The target is a bacterial SCP orthologue domain-containing protein.

Target sequence: MPARRRVDPAAGEQALAAWEAGEELGRGVLATAVRYTVEELATRAPGRSVEVRIPPYAAAQVIEGPRHTRGTPTNVVETDPQTWLSLVTGRTTWAEAVASGAVRASGQRADLTAYLPLR

Starting minibinder: NMEFKDELAKEVVRYVKEKGLSREEVVKILEKLFKHPELEKYIEELGLSEEYFKLSAGSAKKAVYAVGMLFQELSKGMDEDKALKIFKEVINQ

Backbone model:
Amino acid sequence: MPARRRVDPAAGEQALAAWEAGEELGRGVLATAVRYTVEELATRAPGRSVEVRIPPYAAAQVIEGPRHTRGTPTNVVETDPQTWLSLVTGRTTWAEAVASGAVRASGQRADLTAYLPLR
Amino acid sequence: NMEFKDELAKEVVRYVKEKGLSREEVVKILEKLFKHPELEKYIEELGLSEEYFKLSAGSAKKAVYAVGMLFQELSKGMDEDKALKIFKEVINQ
């Protein structure tokens, strides 16, 4: 199978640092930070049991476990870029983001508590 | 409901629906669009993920929506007439 495209780690870290510093990011830089961190999650937790979606910048299947059949997803996490970067950097917790409605998580395995933050 | 407010997205969705394409055929169209030399700059500038749009195309119905969403995003960074021309070129191959 072909390897997944990967964000250059230096570019990814630079984009994430700019976001952490509170800089206003263009879409490309924001997308780089989001894509890089989704790729890091997929590297740390390889698998196809949970689908993570950060529209329109990134999506990945992660975490070992049963796969769902087409048309009947079992475990989906969807959130916006700002919430995602807050989760991966530890500015908010998974529990807080789900409780506030900033993350939509459906399915028994759609819980990223054990894998966040990435830093 | 796959209703879009963006006029380009509406036109693209209508066109895909009229063609009656399978999920797999629409995924191939998405792949062609992401590799299209005239779209590459805009895709990069807008940060659009081929992976996201392909995963979003999980059924024939969802695939139509994914194409619509792609063109809703493209309309934010490129001329709509140019985007529509490229779309028609790709889908009619």

All structures and effects here are computed rather than measured, with each effect judged by comparing modelled interfaces.

The first variant, L46W, is predicted to destabilize the complex severely. Leu46, in helix 3 of the binder, rests against the target's Arg27 and forms a backbone hydrogen bond with it. With tryptophan there, the binder can no longer be placed reliably on the target. The indole ring may be too bulky for a space that leucine fits, but there is no dependable structure to confirm this. Leu46 stays.

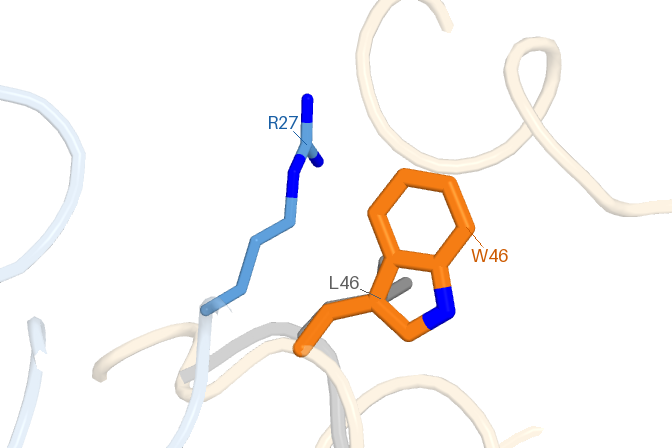
L46W beside target Arg27, with the old side chain in gray, the new one in orange and the target in blue. These views use one predicted model apiece and draw its polar contacts as dashes; some don't hold up in repeat predictions, and the text doesn't count them.

R23K leaves the predicted stability about the same. In helix 2, the binder's Arg23 lies against the target's Arg70, bringing two positive charges together. Lysine keeps the charge but makes no consistent contact with the target. Lost packing may offset relief from repulsion, or the contact may simply matter little. The starting design is retained.

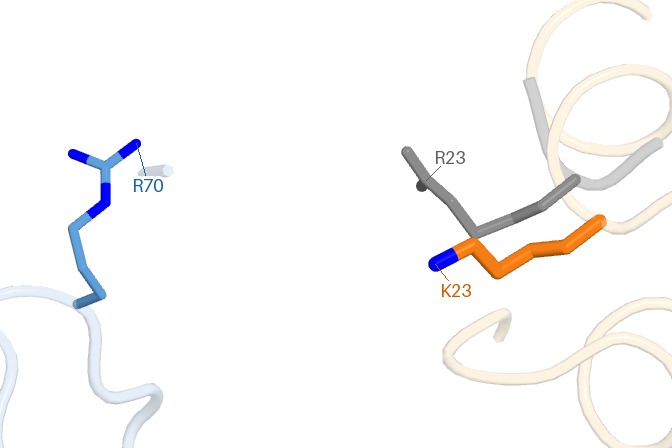
R23K, shown with target Arg70.

The change L55R, in helix 4, is predicted to stabilize the complex. The binder's Leu55 lies across target Ala59, Ala60 and Gln61. Arginine gives up Ala60 but still touches the other two, and it also reaches the target's Glu51, with which it forms a salt bridge. Its long hydrocarbon stem can pack much as leucine does while its charged tip pairs with a carboxylate, which probably explains the gain. This variant becomes the best design so far.

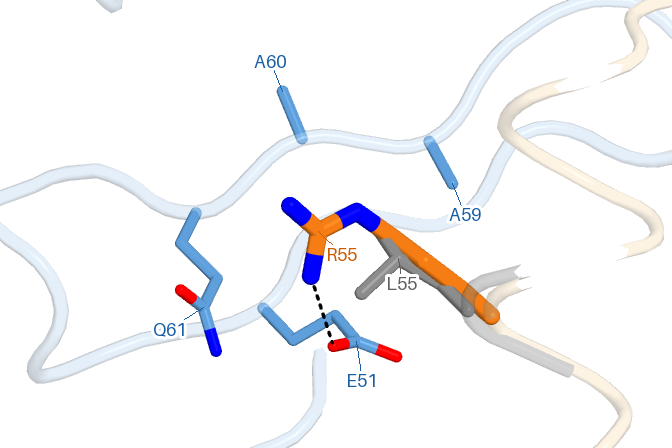
L55R with target Glu51, Ala59, Ala60 and Gln61.

Adding E45Q/Y52Q/R55M/E73F to that design causes a large predicted destabilization. Beforehand, binder Glu45 only grazes target Arg27 and Gly28, but the other three positions are well engaged. Binder Tyr52 covers target Pro55, Pro56, Ala58 and Ala59, while binder Arg55 and Glu73 form salt bridges with target Glu51 and Arg27, respectively. The variant removes the tyrosine ring and both charge pairs, and no trustworthy binding arrangement emerges. The damage cannot be assigned to any one change, and all four are dropped.

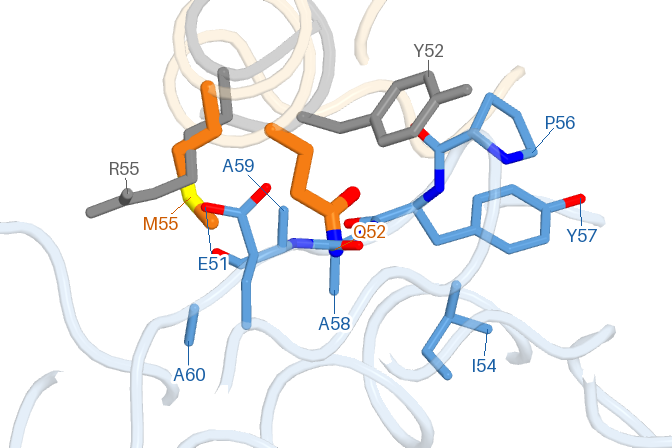
Y52Q/R55M overlaid on the earlier design's pose, with target Glu51, Ile54 and Pro56 through Ala60.

L46Q is predicted to destabilize the complex relative to the best design so far. Glutamine loses the leucine's packing and backbone hydrogen bond with target Arg27, and only brushes that residue, Gly28 and Tyr57. Binder Tyr52 picks up a contact with target Arg53, which does not make up the difference. Taken with L46W, this suggests that position 46 suits a nonpolar side chain of moderate size, perhaps because it holds the backbone in place for the hydrogen bond. Leucine is kept.

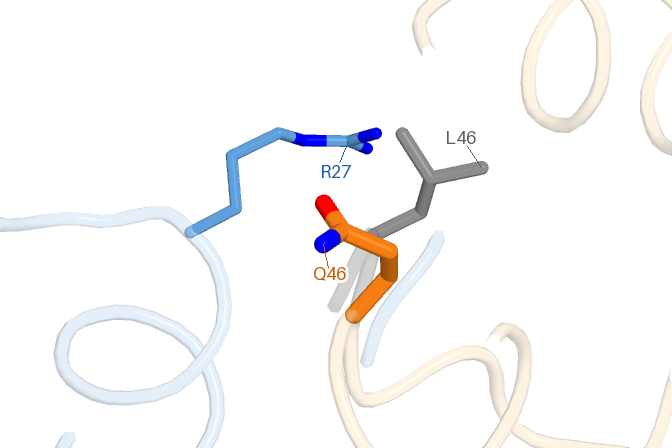
L46Q next to target Arg27.

Together, the changes V26L/K54L/S59T/A60E are predicted to stabilize the complex. They fall in the binder's helix 2, helix 4, the following loop and helix 5, respectively, and none of these positions keeps a contact with the target before or after. At the interface, binder Tyr52 gains target Arg53 and loses Ala58. These contacts do not readily explain the improvement. An effect on the binder's own fold is possible, though no single change can be credited. All four join L55R in the best design so far.

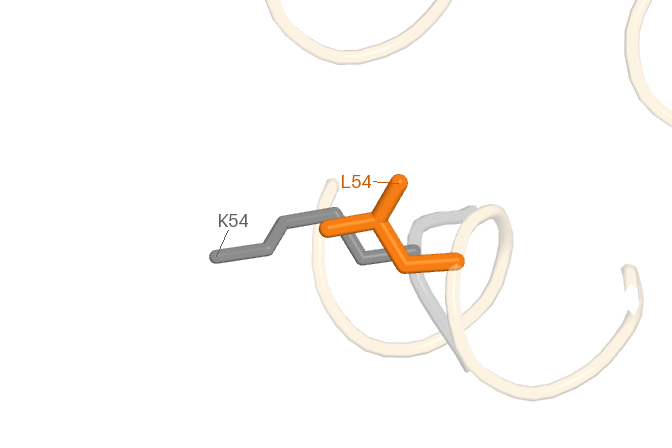
K54L, with no target residue near enough to draw.

With D81E, predicted stability is essentially unchanged. The change lengthens an acidic side chain in binder helix 6 by one methylene group, and neither form engages the target. Elsewhere, binder Glu73 comes to rest against target Pro56, without a clear benefit. The change is not carried forward.

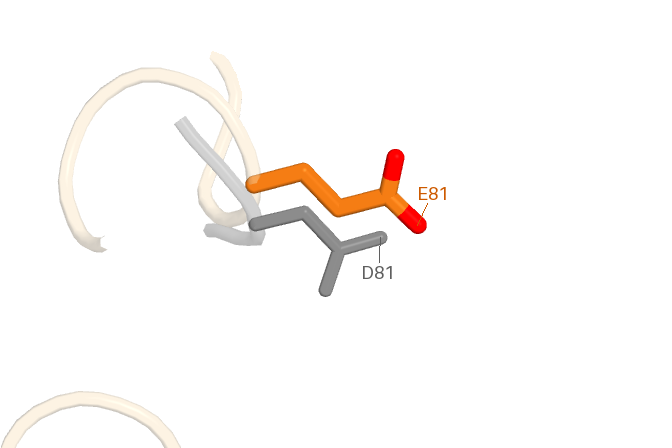
D81E, with no target residue within drawing range.

A large destabilization is predicted for R55W. Tryptophan still touches target Glu51, Ala59 and Gln61, and adds Ala60, but it cannot form the salt bridge with Glu51. The binder's Tyr52 also loses its contact with target Ala59. Lost charge pairing is a likely cause, consistent with arginine's advantage over leucine, and the rigid ring may disturb the nearby tyrosine as well. Touching more of the target does not necessarily improve an interface. Arg55 remains.

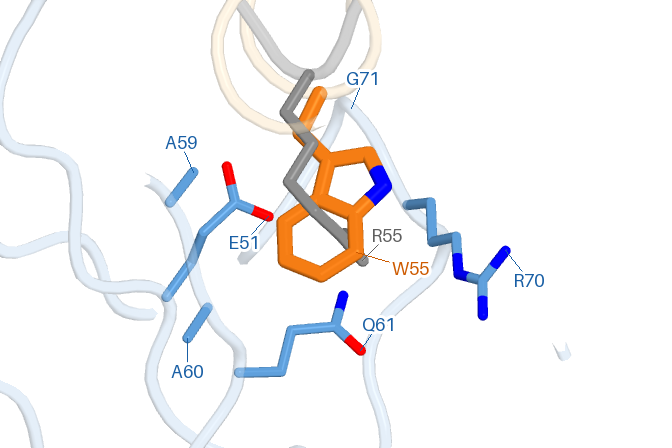
R55W among target Glu51, Ala59, Ala60, Gln61, Arg70 and Gly71.

M69F, in binder helix 5, is expected to stabilize the complex. Met69 scarcely reaches the target's Pro55 and Pro56, whereas phenylalanine sits against both. Binder Glu73 gains contact with Pro56 too, although the same contact brought no clear benefit in the D81E variant. Aromatic faces pack well against proline rings, and phenylalanine has less flexibility to lose on binding than methionine, so better coverage of this target loop is the likely explanation. Phe69 enters the best design so far.

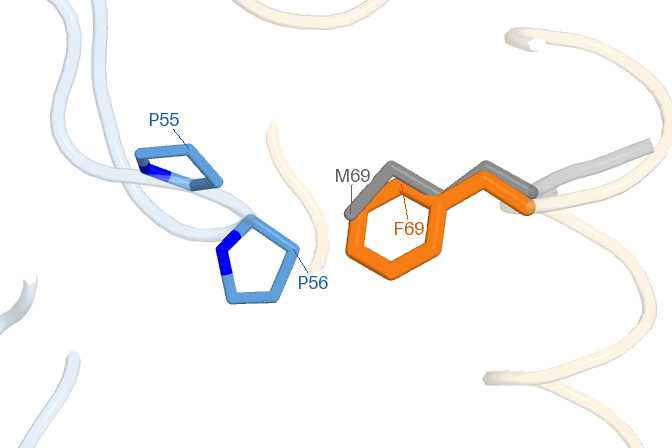
M69F with target Pro55 and Pro56.

For G47D, the prediction is a destabilized complex. Gly47 lies in the binder loop between helices 3 and 4 and makes a backbone hydrogen bond to target Arg35. Aspartate keeps that bond, adds a salt bridge to the same arginine and touches target Ala31 and Tyr57. Binder Arg55 also gains a backbone hydrogen bond with target Arg53. However, binder Leu48 loses its own backbone hydrogen bond to Arg35, and binder Tyr52 and Arg55 both lose target Ala59. Making room for a side chain seems to shift the loop and helix at a cost greater than the new contacts repay. Gly47 is retained.

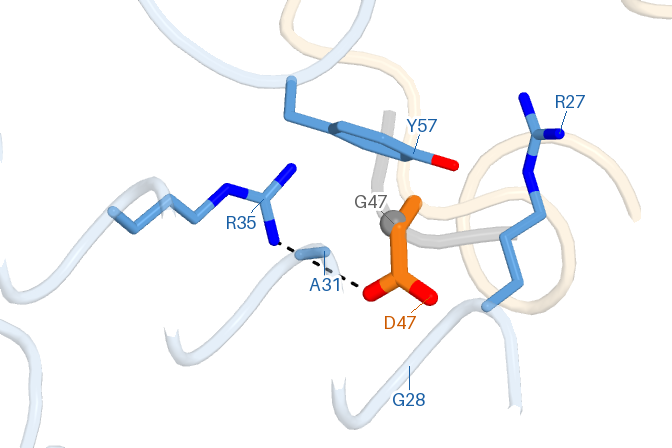
G47D with target Arg27, Gly28, Ala31, Arg35 and Tyr57.

K76W is predicted to destabilize the complex greatly. Lys76, in binder helix 5, sits near the target's Arg27, so tryptophan removes a potentially repulsive pairing. Yet the variant has no reliable placement on the target, and the contacts do not reveal why. The large ring might crowd Arg27, or the lysine might help to position binder Glu73 one helical turn away. The design keeps Lys76.

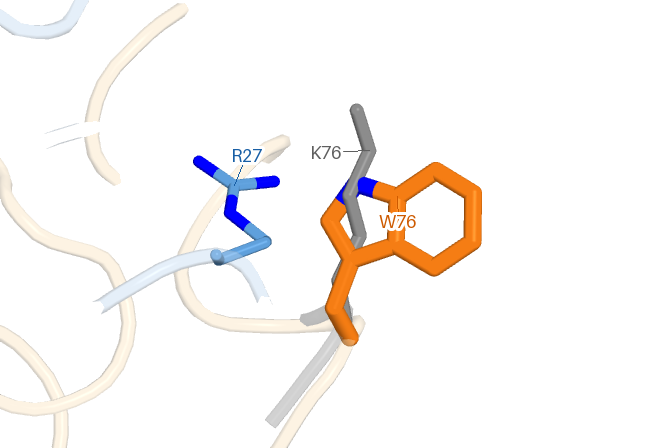
K76W superimposed on the earlier design's pose, near target Arg27.

Y52W strongly destabilizes the modelled complex. From helix 4, the binder's Tyr52 spans target Arg53, Pro55, Pro56, Ala58 and Ala59. Tryptophan holds on to only the prolines and Ala59. The losses also spread, as binder Phe53 and Glu73 part from target Pro56, and binder Phe69 from Pro55. The larger ring probably wedges apart a group of side chains that fit closely around the prolines, so being aromatic is not enough here. Tyr52 stays.

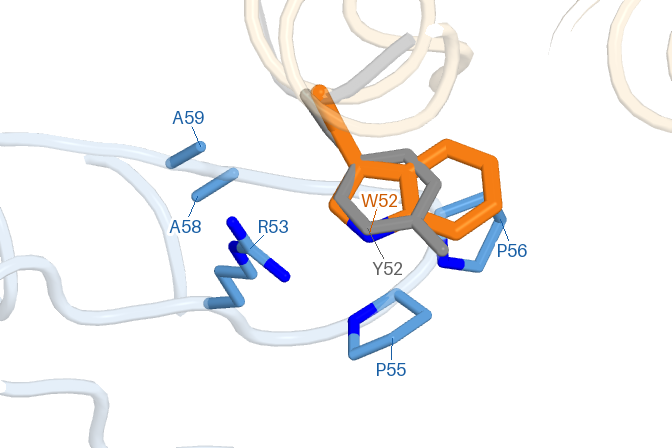
Y52W with target Arg53, Pro55, Pro56, Ala58 and Ala59.

The variant L46R/F69G/E73R/K76T is predicted to be far less stable in complex than the best design so far. Binder Arg46 still touches target Arg27, but it loses the backbone hydrogen bond and brings a like charge close. Binder Arg73 keeps contact with target Pro56 while forfeiting the salt bridge to Arg27. Gly69 has no side chain to cover the target's prolines, and Thr76 makes no lasting contact. In addition, binder Tyr52 loses target Arg53, and binder Phe53 loses Pro56. Repulsion around Arg27 and poorer proline packing are both plausible causes, but their shares cannot be separated. The variant is discarded.

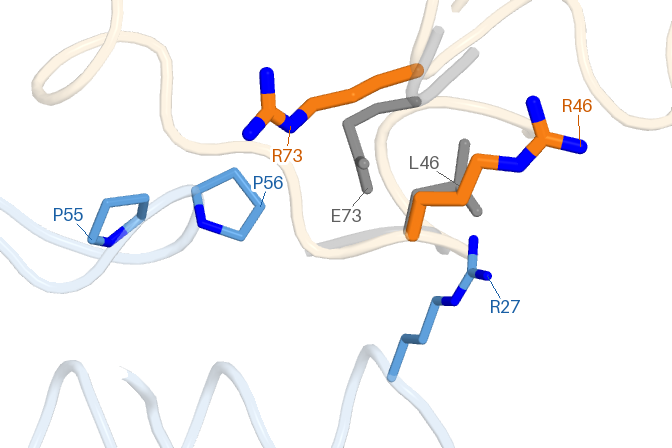
L46R/E73R with target Arg27, Pro55 and Pro56.

Combining E45H/S49T/R55V/E73D is predicted to destabilize the complex sharply. The binder's position becomes uncertain, so only the old contacts can guide an explanation. Binder Glu45 is marginal to the interface, whereas the loop residue Ser49 shares a backbone-to-backbone hydrogen bond with target Pro56 and leans on Tyr57. Threonine adds a branch close to that backbone, valine cannot replace Arg55's salt bridge to target Glu51, and aspartate has less reach than Glu73 toward target Arg27. Any of these could contribute, and none of the changes is kept.

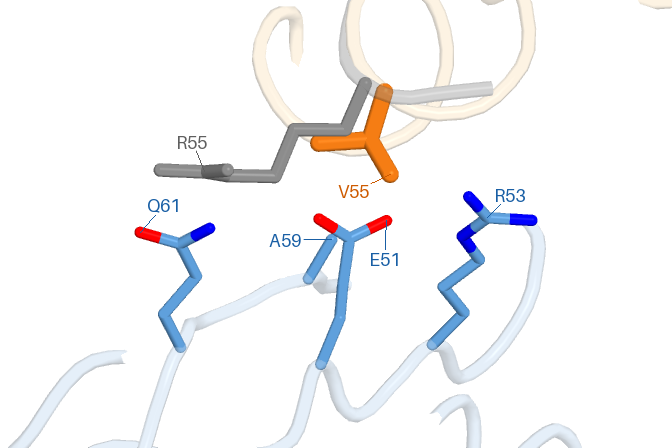
R55V placed on the earlier design's pose, with target Glu51, Arg53, Ala59 and Gln61.

L46Q/S49M/Y52S/E73Q brings a large predicted destabilization. The original binder residues hold target Arg27, through Leu46 and Glu73, and the stretch around the target's prolines, mainly through Ser49 and Tyr52. The variant removes an aromatic ring, neutralizes a salt bridge partner and enlarges a small loop residue, and it yields no convincing docked structure. L46Q was unfavorable alone in an earlier design, but the other changes have not been isolated. The best design so far stands.

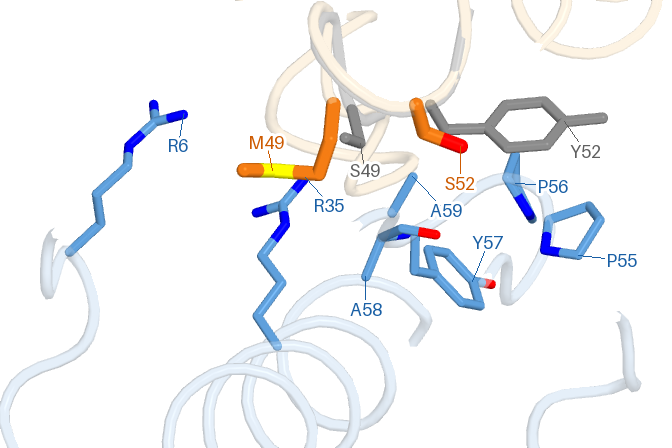
S49M/Y52S overlaid on the earlier design's pose, with target Arg6, Arg35 and Pro55 through Ala59.

With G47D/L48F/R55A/D81E, the complex is predicted to be heavily destabilized. Before the changes, binder Gly47 and Leu48 both make backbone hydrogen bonds to target Arg35, and Leu48 also nestles against target Pro56. Afterward, the binder cannot be positioned with confidence. Tried singly, G47D was unfavorable and D81E, away from the interface, was neutral. Phenylalanine may strain the loop further, and alanine at position 55 cannot pair with target Glu51. These changes are set aside.

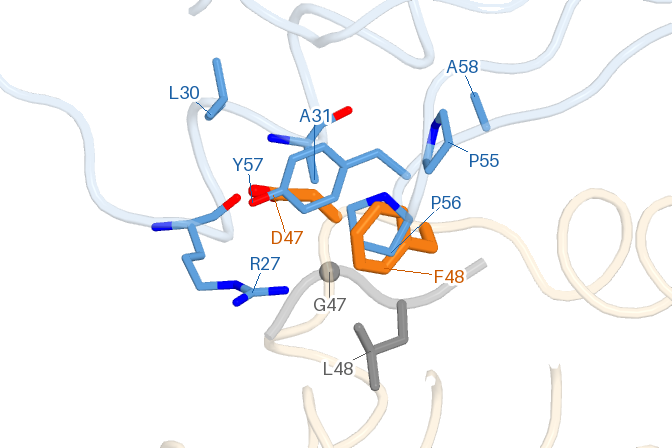
G47D/L48F set onto the earlier design's pose, with target Arg27, Leu30, Ala31 and Pro55 through Ala58.

The best design overall carries V26L/K54L/L55R/S59T/A60E/M69F. It is predicted to form a much more stable complex than the starting design, and its interface is modelled with confidence.

Final sequence: NMEFKDELAKEVVRYVKEKGLSREELVKILEKLFKHPELEKYIEELGLSEEYFLRSAGTEKKAVYAVGFLFQELSKGMDEDKALKIFKEVINQ

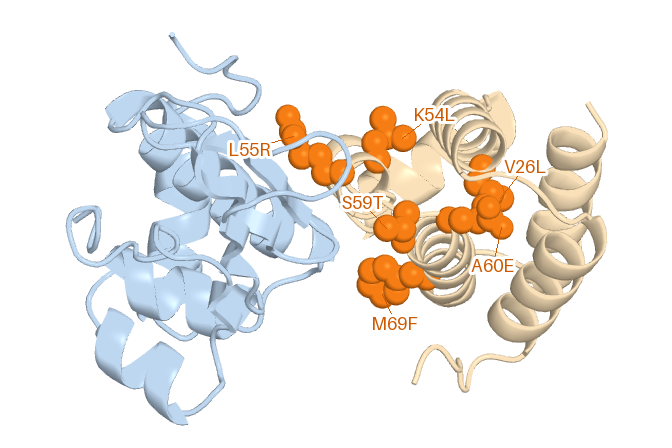
The whole final complex, with the target in pale blue, the binder in pale orange and side chains that differ from the start as orange spheres.

The predictions favor a binder that surrounds the target's Pro55 and Pro56 with closely fitted nonpolar and aromatic side chains, here Leu48, Tyr52, Phe53 and Phe69. Phenylalanine is preferred to methionine at position 69, and tyrosine to tryptophan at position 52. Alongside this cluster, the binder loop from Gly47 to Ser49 supplies backbone hydrogen bonds to target Arg35 and Pro56, and it fares better with glycine than with aspartate at position 47.

Around that core, the predictions favor long side chains of complementary charge, with binder Arg55 facing target Glu51 and binder Glu73 facing target Arg27. They also favor leucine at position 46 to pack against Arg27. They argue against tryptophan at binder positions 46, 52, 55 and 76, against removing several established contacts at once, and against gaining a salt bridge at the expense of neighboring hydrogen bonds and packing.